Fitting a nanobody to a Brevibacillus monooxygenase

The surface this nanobody covers is mostly helical. One helix of the target, an antibiotic biosynthesis monooxygenase from Brevibacillus, begins among acidic residues, continues through small nonpolar side chains and a tryptophan, and gives way to an arginine-bearing loop. A second helix adds more charged side chains alongside.

The target: MLTVFIEYKVKEEQREAYLQEMSRIPQQVAERGGRGYRFYEGLDQPCLFVESFEVEDETVYQAIKAWRTGDRRFAPYLAGGLEKMHVWAFQPVALGRS

The starting nanobody: QVQLQESGGGLVQPGGSLRLSCAASGRYFSILAASWFRQAPGKEREFVATAIFTYNRTFYADSVQGRFTVSRDNAKNTVYLQMNSLKPEDTAVYYCAIFVRYRDGSLGYYWGQGTQVTVSS

Here is the predicted structure of the unmutated complex.
Amino acid sequence: MLTVFIEYKVKEEQREAYLQEMSRIPQQVAERGGRGYRFYEGLDQPCLFVESFEVEDETVYQAIKAWRTGDRRFAPYLAGGLEKMHVWAFQPVALGRS
Amino acid sequence: QVQLQESGGGLVQPGGSLRLSCAASGRYFSILAASWFRQAPGKEREFVATAIFTYNRTFYADSVQGRFTVSRDNAKNTVYLQMNSLKPEDTAVYYCAIFVRYRDGSLGYYWGQGTQVTVSS
């Protein structure tokens, strides 16, 4: 089980238009095997967004990453373009639990 | 290293069909997932399709749903995009991307060079 984070900044004047485009993303992530999707905005950095969700393995992670980074239709909304969309996967580290 | 070669593009009339191939060369790997993207002149590259072969699952952009199909032939290390009922709006350069696992367990992600599809109006 991996936890995926997707982080990017949206152009301020594009924020509301971007959120409309994002309305289908949680469902599309779920259909592709993402679970527990959450969408956050930076408390101290307006228009800095983070998406988080879990995936079963690295194959699902890479398929979602390819979709999100390869579909450039969102690029006009992002400050710095898709090059500034950061996608990471993390595996759990045990801290006294198995 | 994996080398990708797309082929099967060309000129076709509206309503016609094409099958694009994305052949991966190199030995001792398996294709775990593949995606197709396209870019029309003057437009941003857009998502077309993904297959996650380890899950036996496929996903398509709304604009191609029901007309396009992704598949693979493991023996040939080749991924296909079958495109039916083609429309002028499908005119674009089509790119494949594959996610592979090597025998030593390491992973690789590769893009092809693209193949032109032109649907005359």
């Amino acid at each position: 089980m991996l936890t995926v984070f997707i982080e990017y900044k949206v152009k301020e004047e594009q924020r509301e238009a971007y959120l409309q485009e994002m309305s289908r993303i949680p469902q599309q992530v779920a259909e592709r095997g993402g679970r527990g999707y959450r969408f956050y905005e930076g408390l101290d950095q307006p228009c800095l967004f983070v998406e988080s969700f879990e995936v079963e393995d690295e194959t699902v992670y890479q398929a979602i990453k390819a979709w999100r980074t390869g579909d450039r239709r969102f690029a006009p909304y992002l400050a710095g373009g898709l090059e500034k969309m950061h996608v990471w996967a993390f595996q759990p580290v045990a801290l006294g639990r198995s | 290293q994996v080398q990708l070669q797309e082929s099967g593009g060309g000129l076709v009339q509206p309503g016609g069909s094409l099958r694009l191939s994305c052949a991966a060369s190199g030995r001792y790997f398996s294709i775990l997932a593949a995606s197709w993207f396209r870019q029309a002149p003057g437009k941003e590259r857009e998502f077309v399709a993904t297959a996650i072969f380890t899950y036996n699952r496929t996903f398509y952009a709304d604009s191609v749903q029901g007309r396009f199909t992704v598949s693979r032939d493991n023996a040939k290390n080749t991924v296909y995009l079958q495109m039916n009922s083609l429309k002028p709006e499908d005119t674009a350069v089509y790119y494949c991307a594959i996610f592979v696992r090597y025998r030593d367990g390491s992973l690789g992600y590769y893009w092809g060079q693209g193949t032109q599809v032109t649907v005359s109006s």

Residues are numbered sequentially along each chain, not by an antibody scheme. Every structure and every effect on binding here is predicted by computer, and none is measured.

At the start, the binder's framework lies against target A66, W67 and the loop from G70 to R73. Its CDR2 loop reaches target E31, R32, V60 and A63, while CDR3 meets target E58, T59, Q62 and A66. Each variant edits the running best, initially this design, and is compared with it.

The first variant combines R57K in CDR2 with L107V in CDR3. The old arginine grazes target E31, and the leucine rests against target E58. Computed binding is about unchanged, so the starting design stays. The lysine finds no steady partner and the valine only brushes E58, suggesting that neither original contact contributes much.

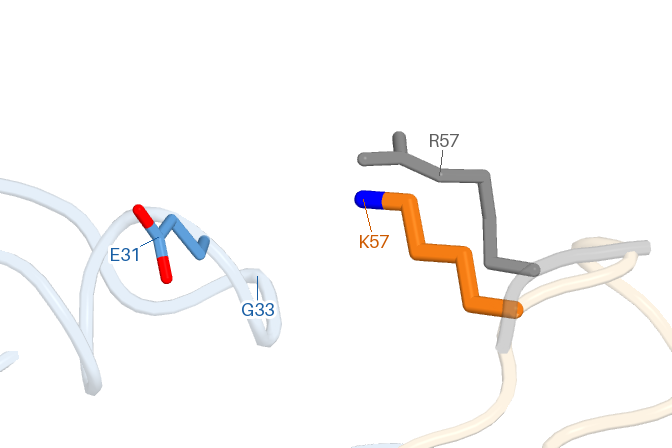
R57K near target E31 and G33, with the old side chain in gray, the new one in orange and target residues in blue. These views use one predicted model apiece and draw its polar contacts as dashes; some don't hold up in repeat predictions, and the text doesn't count them.

R57F replaces the same arginine, with its light touch on target E31, by an aromatic ring. The edit is computed to be favorable and joins the running best. The ring lies against target E31 and R32, and nearby binder F59 trades E31 for target A63 and W67. Charged side chains have greasy stems, which probably give a flat ring something to rest on.

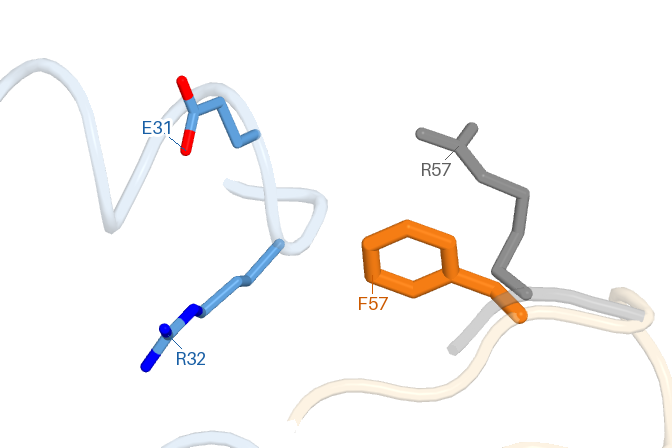
R57F beside target E31 and R32.

Next come Y55K and T58S, both in CDR2. The tyrosine hydrogen bonds to target D57 and leans on it and V60, while the threonine has no steady target contact. This variant comes out ahead in the prediction, and both edits carry forward. The lysine forms salt bridges with target E56 and D57, and the serine stays out of contact. Charge pairing is the likely explanation, though the edits are not tested separately.

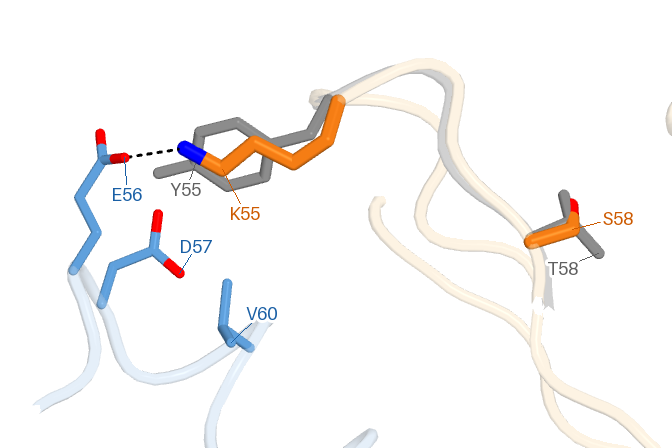
Y55K and T58S, with target E56, D57 and V60.

L32A in CDR1 is paired with Y102F in CDR3. The leucine just reaches target T59, and the tyrosine has no lasting partner on the target. Computed binding goes down, and the pair is dropped. The new residues meet the target much as the old ones do, so the contacts don't explain the loss.

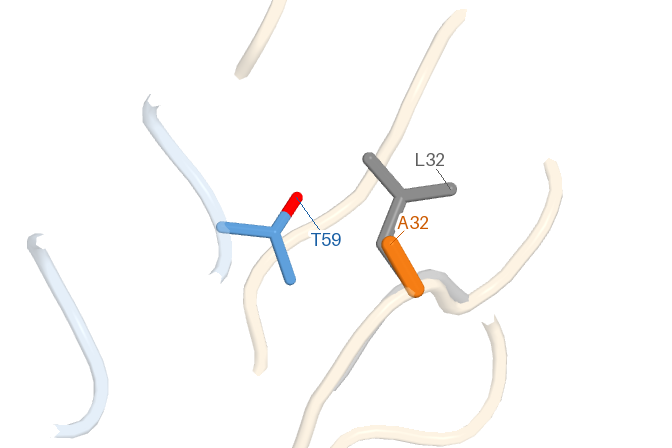
L32A near target T59.

A33S and F59Y each add a hydroxyl. The CDR1 alanine skims target T59, and the CDR2 phenylalanine sits against target R32, A63 and W67. The result is expected to be a much weaker binder and is set aside. The serine still skims T59, and the tyrosine keeps the ring's contacts while hydrogen bonding to the backbone of target A63 and I64. Binder I52, however, loses target V60. Burying polar groups here may cost more than the new bonds repay.

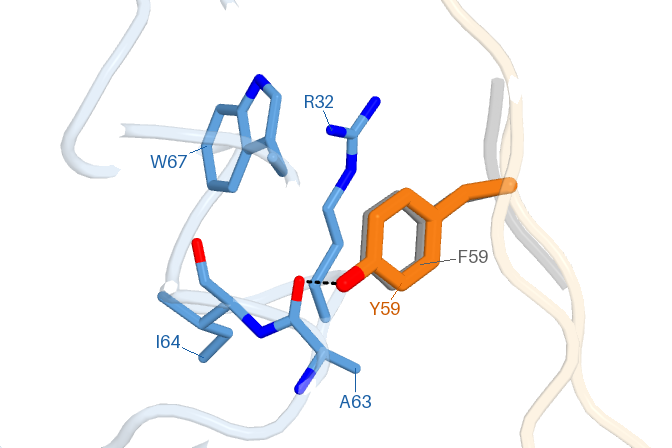
F59Y among target R32, A63, I64 and W67.

F99K changes a CDR3 ring that covers target E58, T59 and Q62. It is predicted to be very harmful and is not kept. The lysine makes only glancing contact with E58 and T59, and no salt bridge forms. Even beside an acid, a positive charge seems a poor substitute for the ring's broad surface.

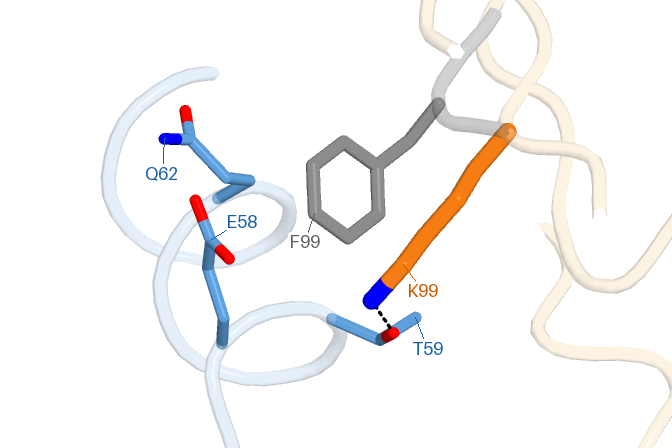
F99K with target E58, T59 and Q62.

The next variant makes A33V and L107R, replacing the alanine that skims target T59 and the leucine that rests on target E58. Computed binding goes up sharply, and this becomes the running best. The valine fits against target T59 and A63. The arginine lies along E58 and forms a salt bridge with it, and binder R101 now pairs with E58 too. Fuller nonpolar packing and matched charges plausibly both help.

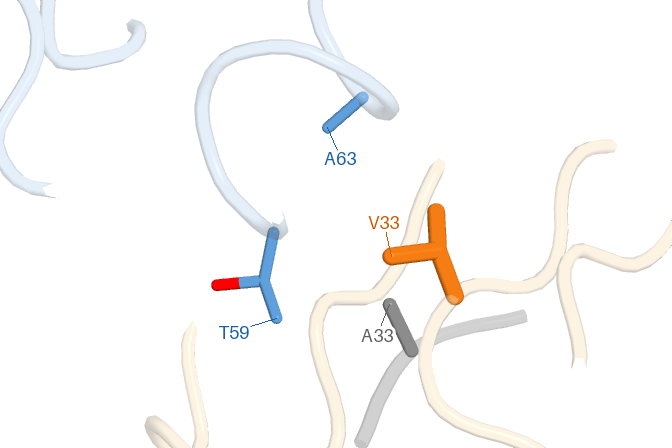
A33V against target T59 and A63.

R101H alters the CDR3 arginine that has just paired with target E58. The edit is predicted to be harmless but brings no gain, so the arginine stays. Histidine hydrogen bonds to E58 instead, which may be enough while binder R107 is there to supply a charge.

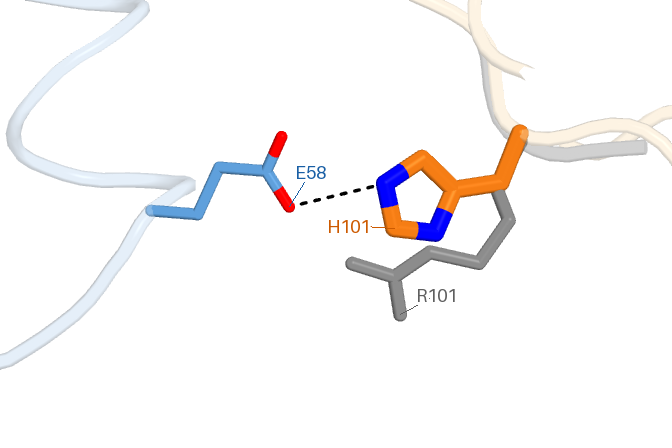
R101H beside target E58.

T50W and K55R both enlarge CDR2 residues. The threonine touches target A63, and the lysine bridges target E56 and D57 while resting on V60. The variant falls far behind in the prediction and is discarded. Arginine preserves the lysine's contacts. Tryptophan reaches target R32 as well as A63, but binder F59 loses A63 and W67, so crowding by the large ring is the likelier cause.

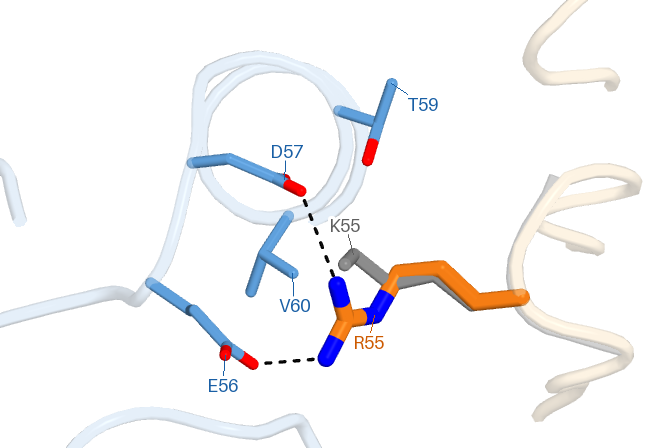
K55R with target E56, D57, T59 and V60.

K55N and F99S replace that same lysine, paired with target E56 and D57, and the ring lying on target E58 and Q62. Together they are computed to be strongly unfavorable, and neither is kept. Both new side chains lack steady target contacts, and the framework shifts around target G70 and R72. Short polar residues apparently cannot span these gaps, though the loss can't be divided between them.

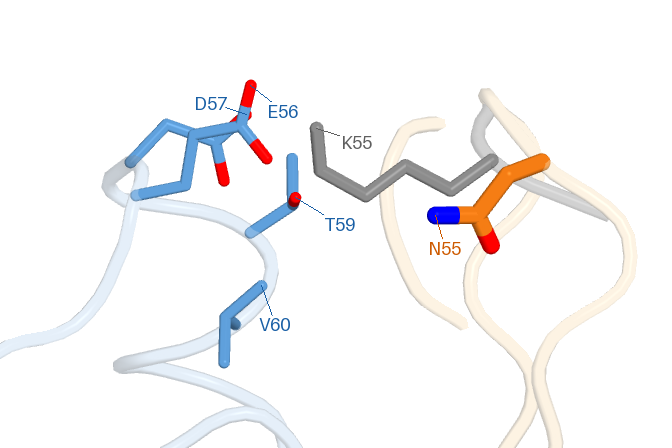
K55N with target E56, D57, T59 and V60.

F57I exchanges the ring resting on target R32 for a branched side chain. The prediction is for a weaker binder, so phenylalanine stays. Isoleucine makes no steady contact with the target. Being greasy is apparently not enough here, and reach and shape probably matter too.

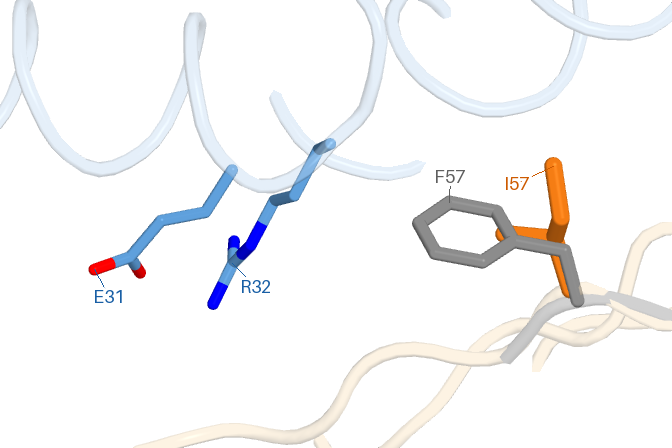
F57I near target E31 and R32.

F99Y adds a hydroxyl to the ring on target E58 and Q62. Computed binding holds about level, and the running best is unchanged. Tyrosine keeps both contacts and hydrogen bonds to E58, while binder R107 no longer lies snugly along that glutamate. The ring, which lysine and serine lack, looks like the important feature.

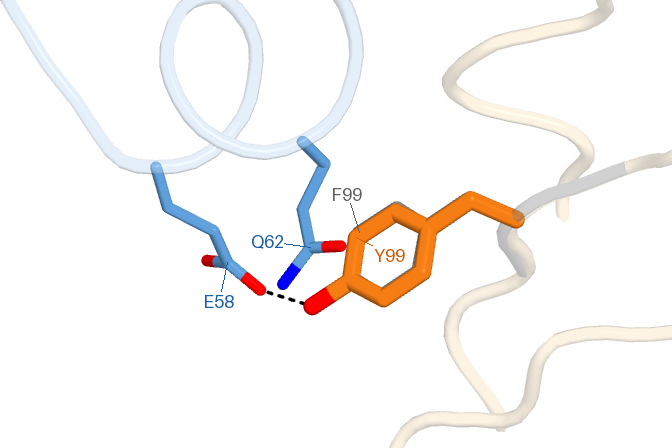
F99Y against target E58 and Q62.

S35R arrives with F57L. The CDR1 serine lightly touches target A66, and the phenylalanine rests on target R32. Computed binding drops steeply, and the pair is left behind. Leucine keeps the R32 contact and arginine presses against A66, but binder V33 loses target A63, and binder F37 and R45 lose contacts with target G70. The long, charged arginine may be wedging the surfaces apart.

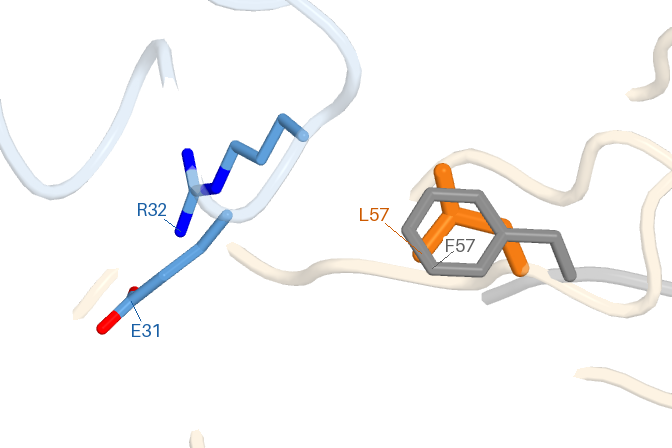
F57L near target E31 and R32.

L32Q and F57K put polar residues in place of the leucine grazing target T59 and the ring on target R32. They are predicted to be harmful and are not adopted. Glutamine still grazes T59, lysine again finds no steady partner, and the framework loses contacts with target G70. Giving up the ring probably contributes, as it seems to with isoleucine.

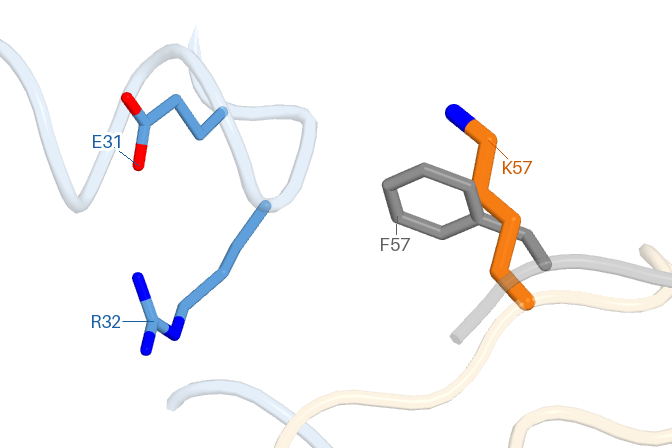
F57K near target E31 and R32.

I52Y changes a CDR2 isoleucine nestled among target T59, V60 and A63. This single edit is computed to be highly unfavorable, and isoleucine stays. Tyrosine retains those neighbors and adds a hydrogen bond to the backbone of target R32, so lost contacts don't account for the result. The space may simply suit a compact side chain better.

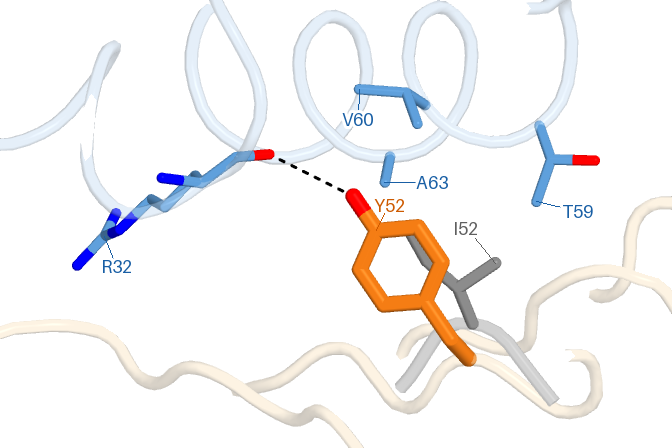
I52Y among target R32, T59, V60 and A63.

K55R returns, now with R107L. The lysine pairs with target E56 and D57, and the old arginine with target E58. This variant comes out behind in the prediction and is dropped. The new arginine maintains the lysine's salt bridges, whereas leucine only brushes E58, and binder V33 slips off target A63. The lost charge pair is the likelier cause, although K55R is never tested alone.

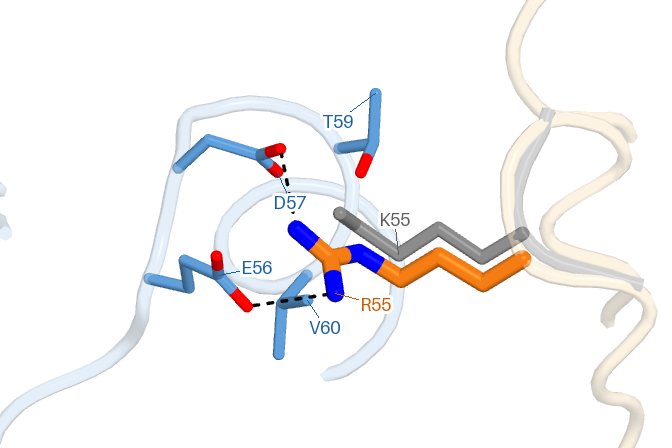
K55R alongside target E56, D57, T59 and V60.

T50N and F59I edit the threonine on target A63 and the ring against target R32, A63 and W67. The pair is computed to be roughly neutral, and the running best stands. Asparagine hydrogen bonds to the backbone of A63, isoleucine sits against target E31 and R32, and binder F47 picks up R32 as well. These new contacts may offset those the ring gives up.

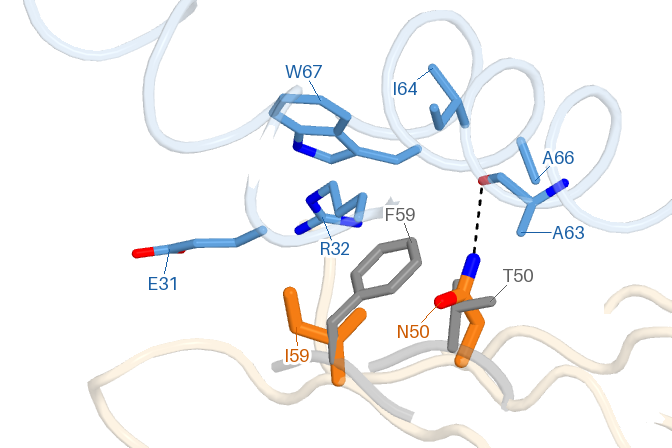
F59I and T50N, with target E31, R32, A63, I64, A66 and W67.

I52Q and F59L replace the isoleucine among target T59, V60 and A63 and the ring on target R32, A63 and W67. A much weaker binder is expected, and the edits are not kept. Glutamine holds only T59, while leucine keeps R32 and W67. Both let go of A63, so the loss plausibly comes from uncovering the helix's nonpolar face.

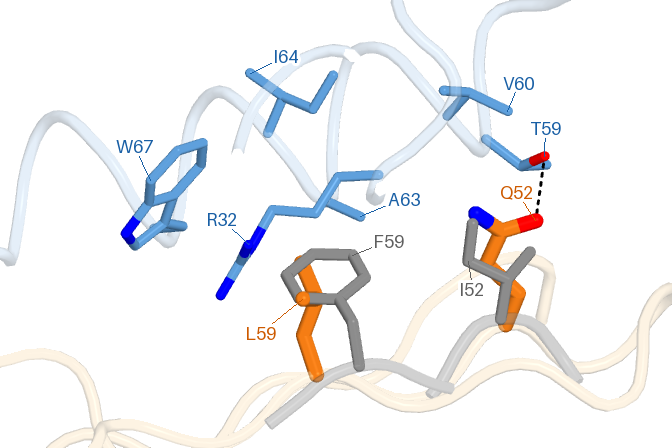
I52Q and F59L, with target R32, T59, V60, A63, I64 and W67.

The best design overall carries A33V, Y55K, R57F, T58S and L107R. It is predicted to be a much stronger binder than the start, and its modelled interface is confident.

Its sequence: QVQLQESGGGLVQPGGSLRLSCAASGRYFSILVASWFRQAPGKEREFVATAIFTKNFSFYADSVQGRFTVSRDNAKNTVYLQMNSLKPEDTAVYYCAIFVRYRDGSRGYYWGQGTQVTVSS

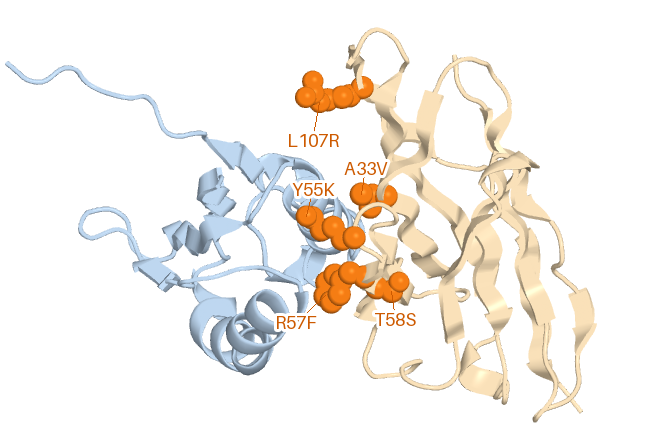
The final complex, with the target in pale blue, the binder in pale orange and side chains that differ from the start as orange spheres.

Against this target, the predictions favor a snug nonpolar center with matched charges at its edge. Target T59, V60 and A63 are best covered by compact side chains, here binder V33 and I52. The acidic start of that helix suits long positive residues, with binder K55 reaching target E56 and D57, and binder R107 reaching target E58. Binder position 101 accepts arginine or histidine.

Rings are favored at binder position 57, against target R32, and at position 99, where phenylalanine or tyrosine covers target E58 and Q62. Binder F59 spans target R32, A63 and W67, though isoleucine is tolerated there alongside T50N. The unedited framework completes the modelled interface, with binder F37 and F47 on target A66, W67, G70 and D71, and binder E44, E46 and D62 pairing with target R72, R73 and R24.

The predictions argue against lysine at binder position 99, isoleucine at 57 and tyrosine at 52. Paired edits also caution against bulk at 35 or 50, polar residues at 33 or 52, and giving up the charge at 55 or 107. An added hydrogen bond is not by itself a predicted gain on this surface, where the fit of the side chain seems to matter more.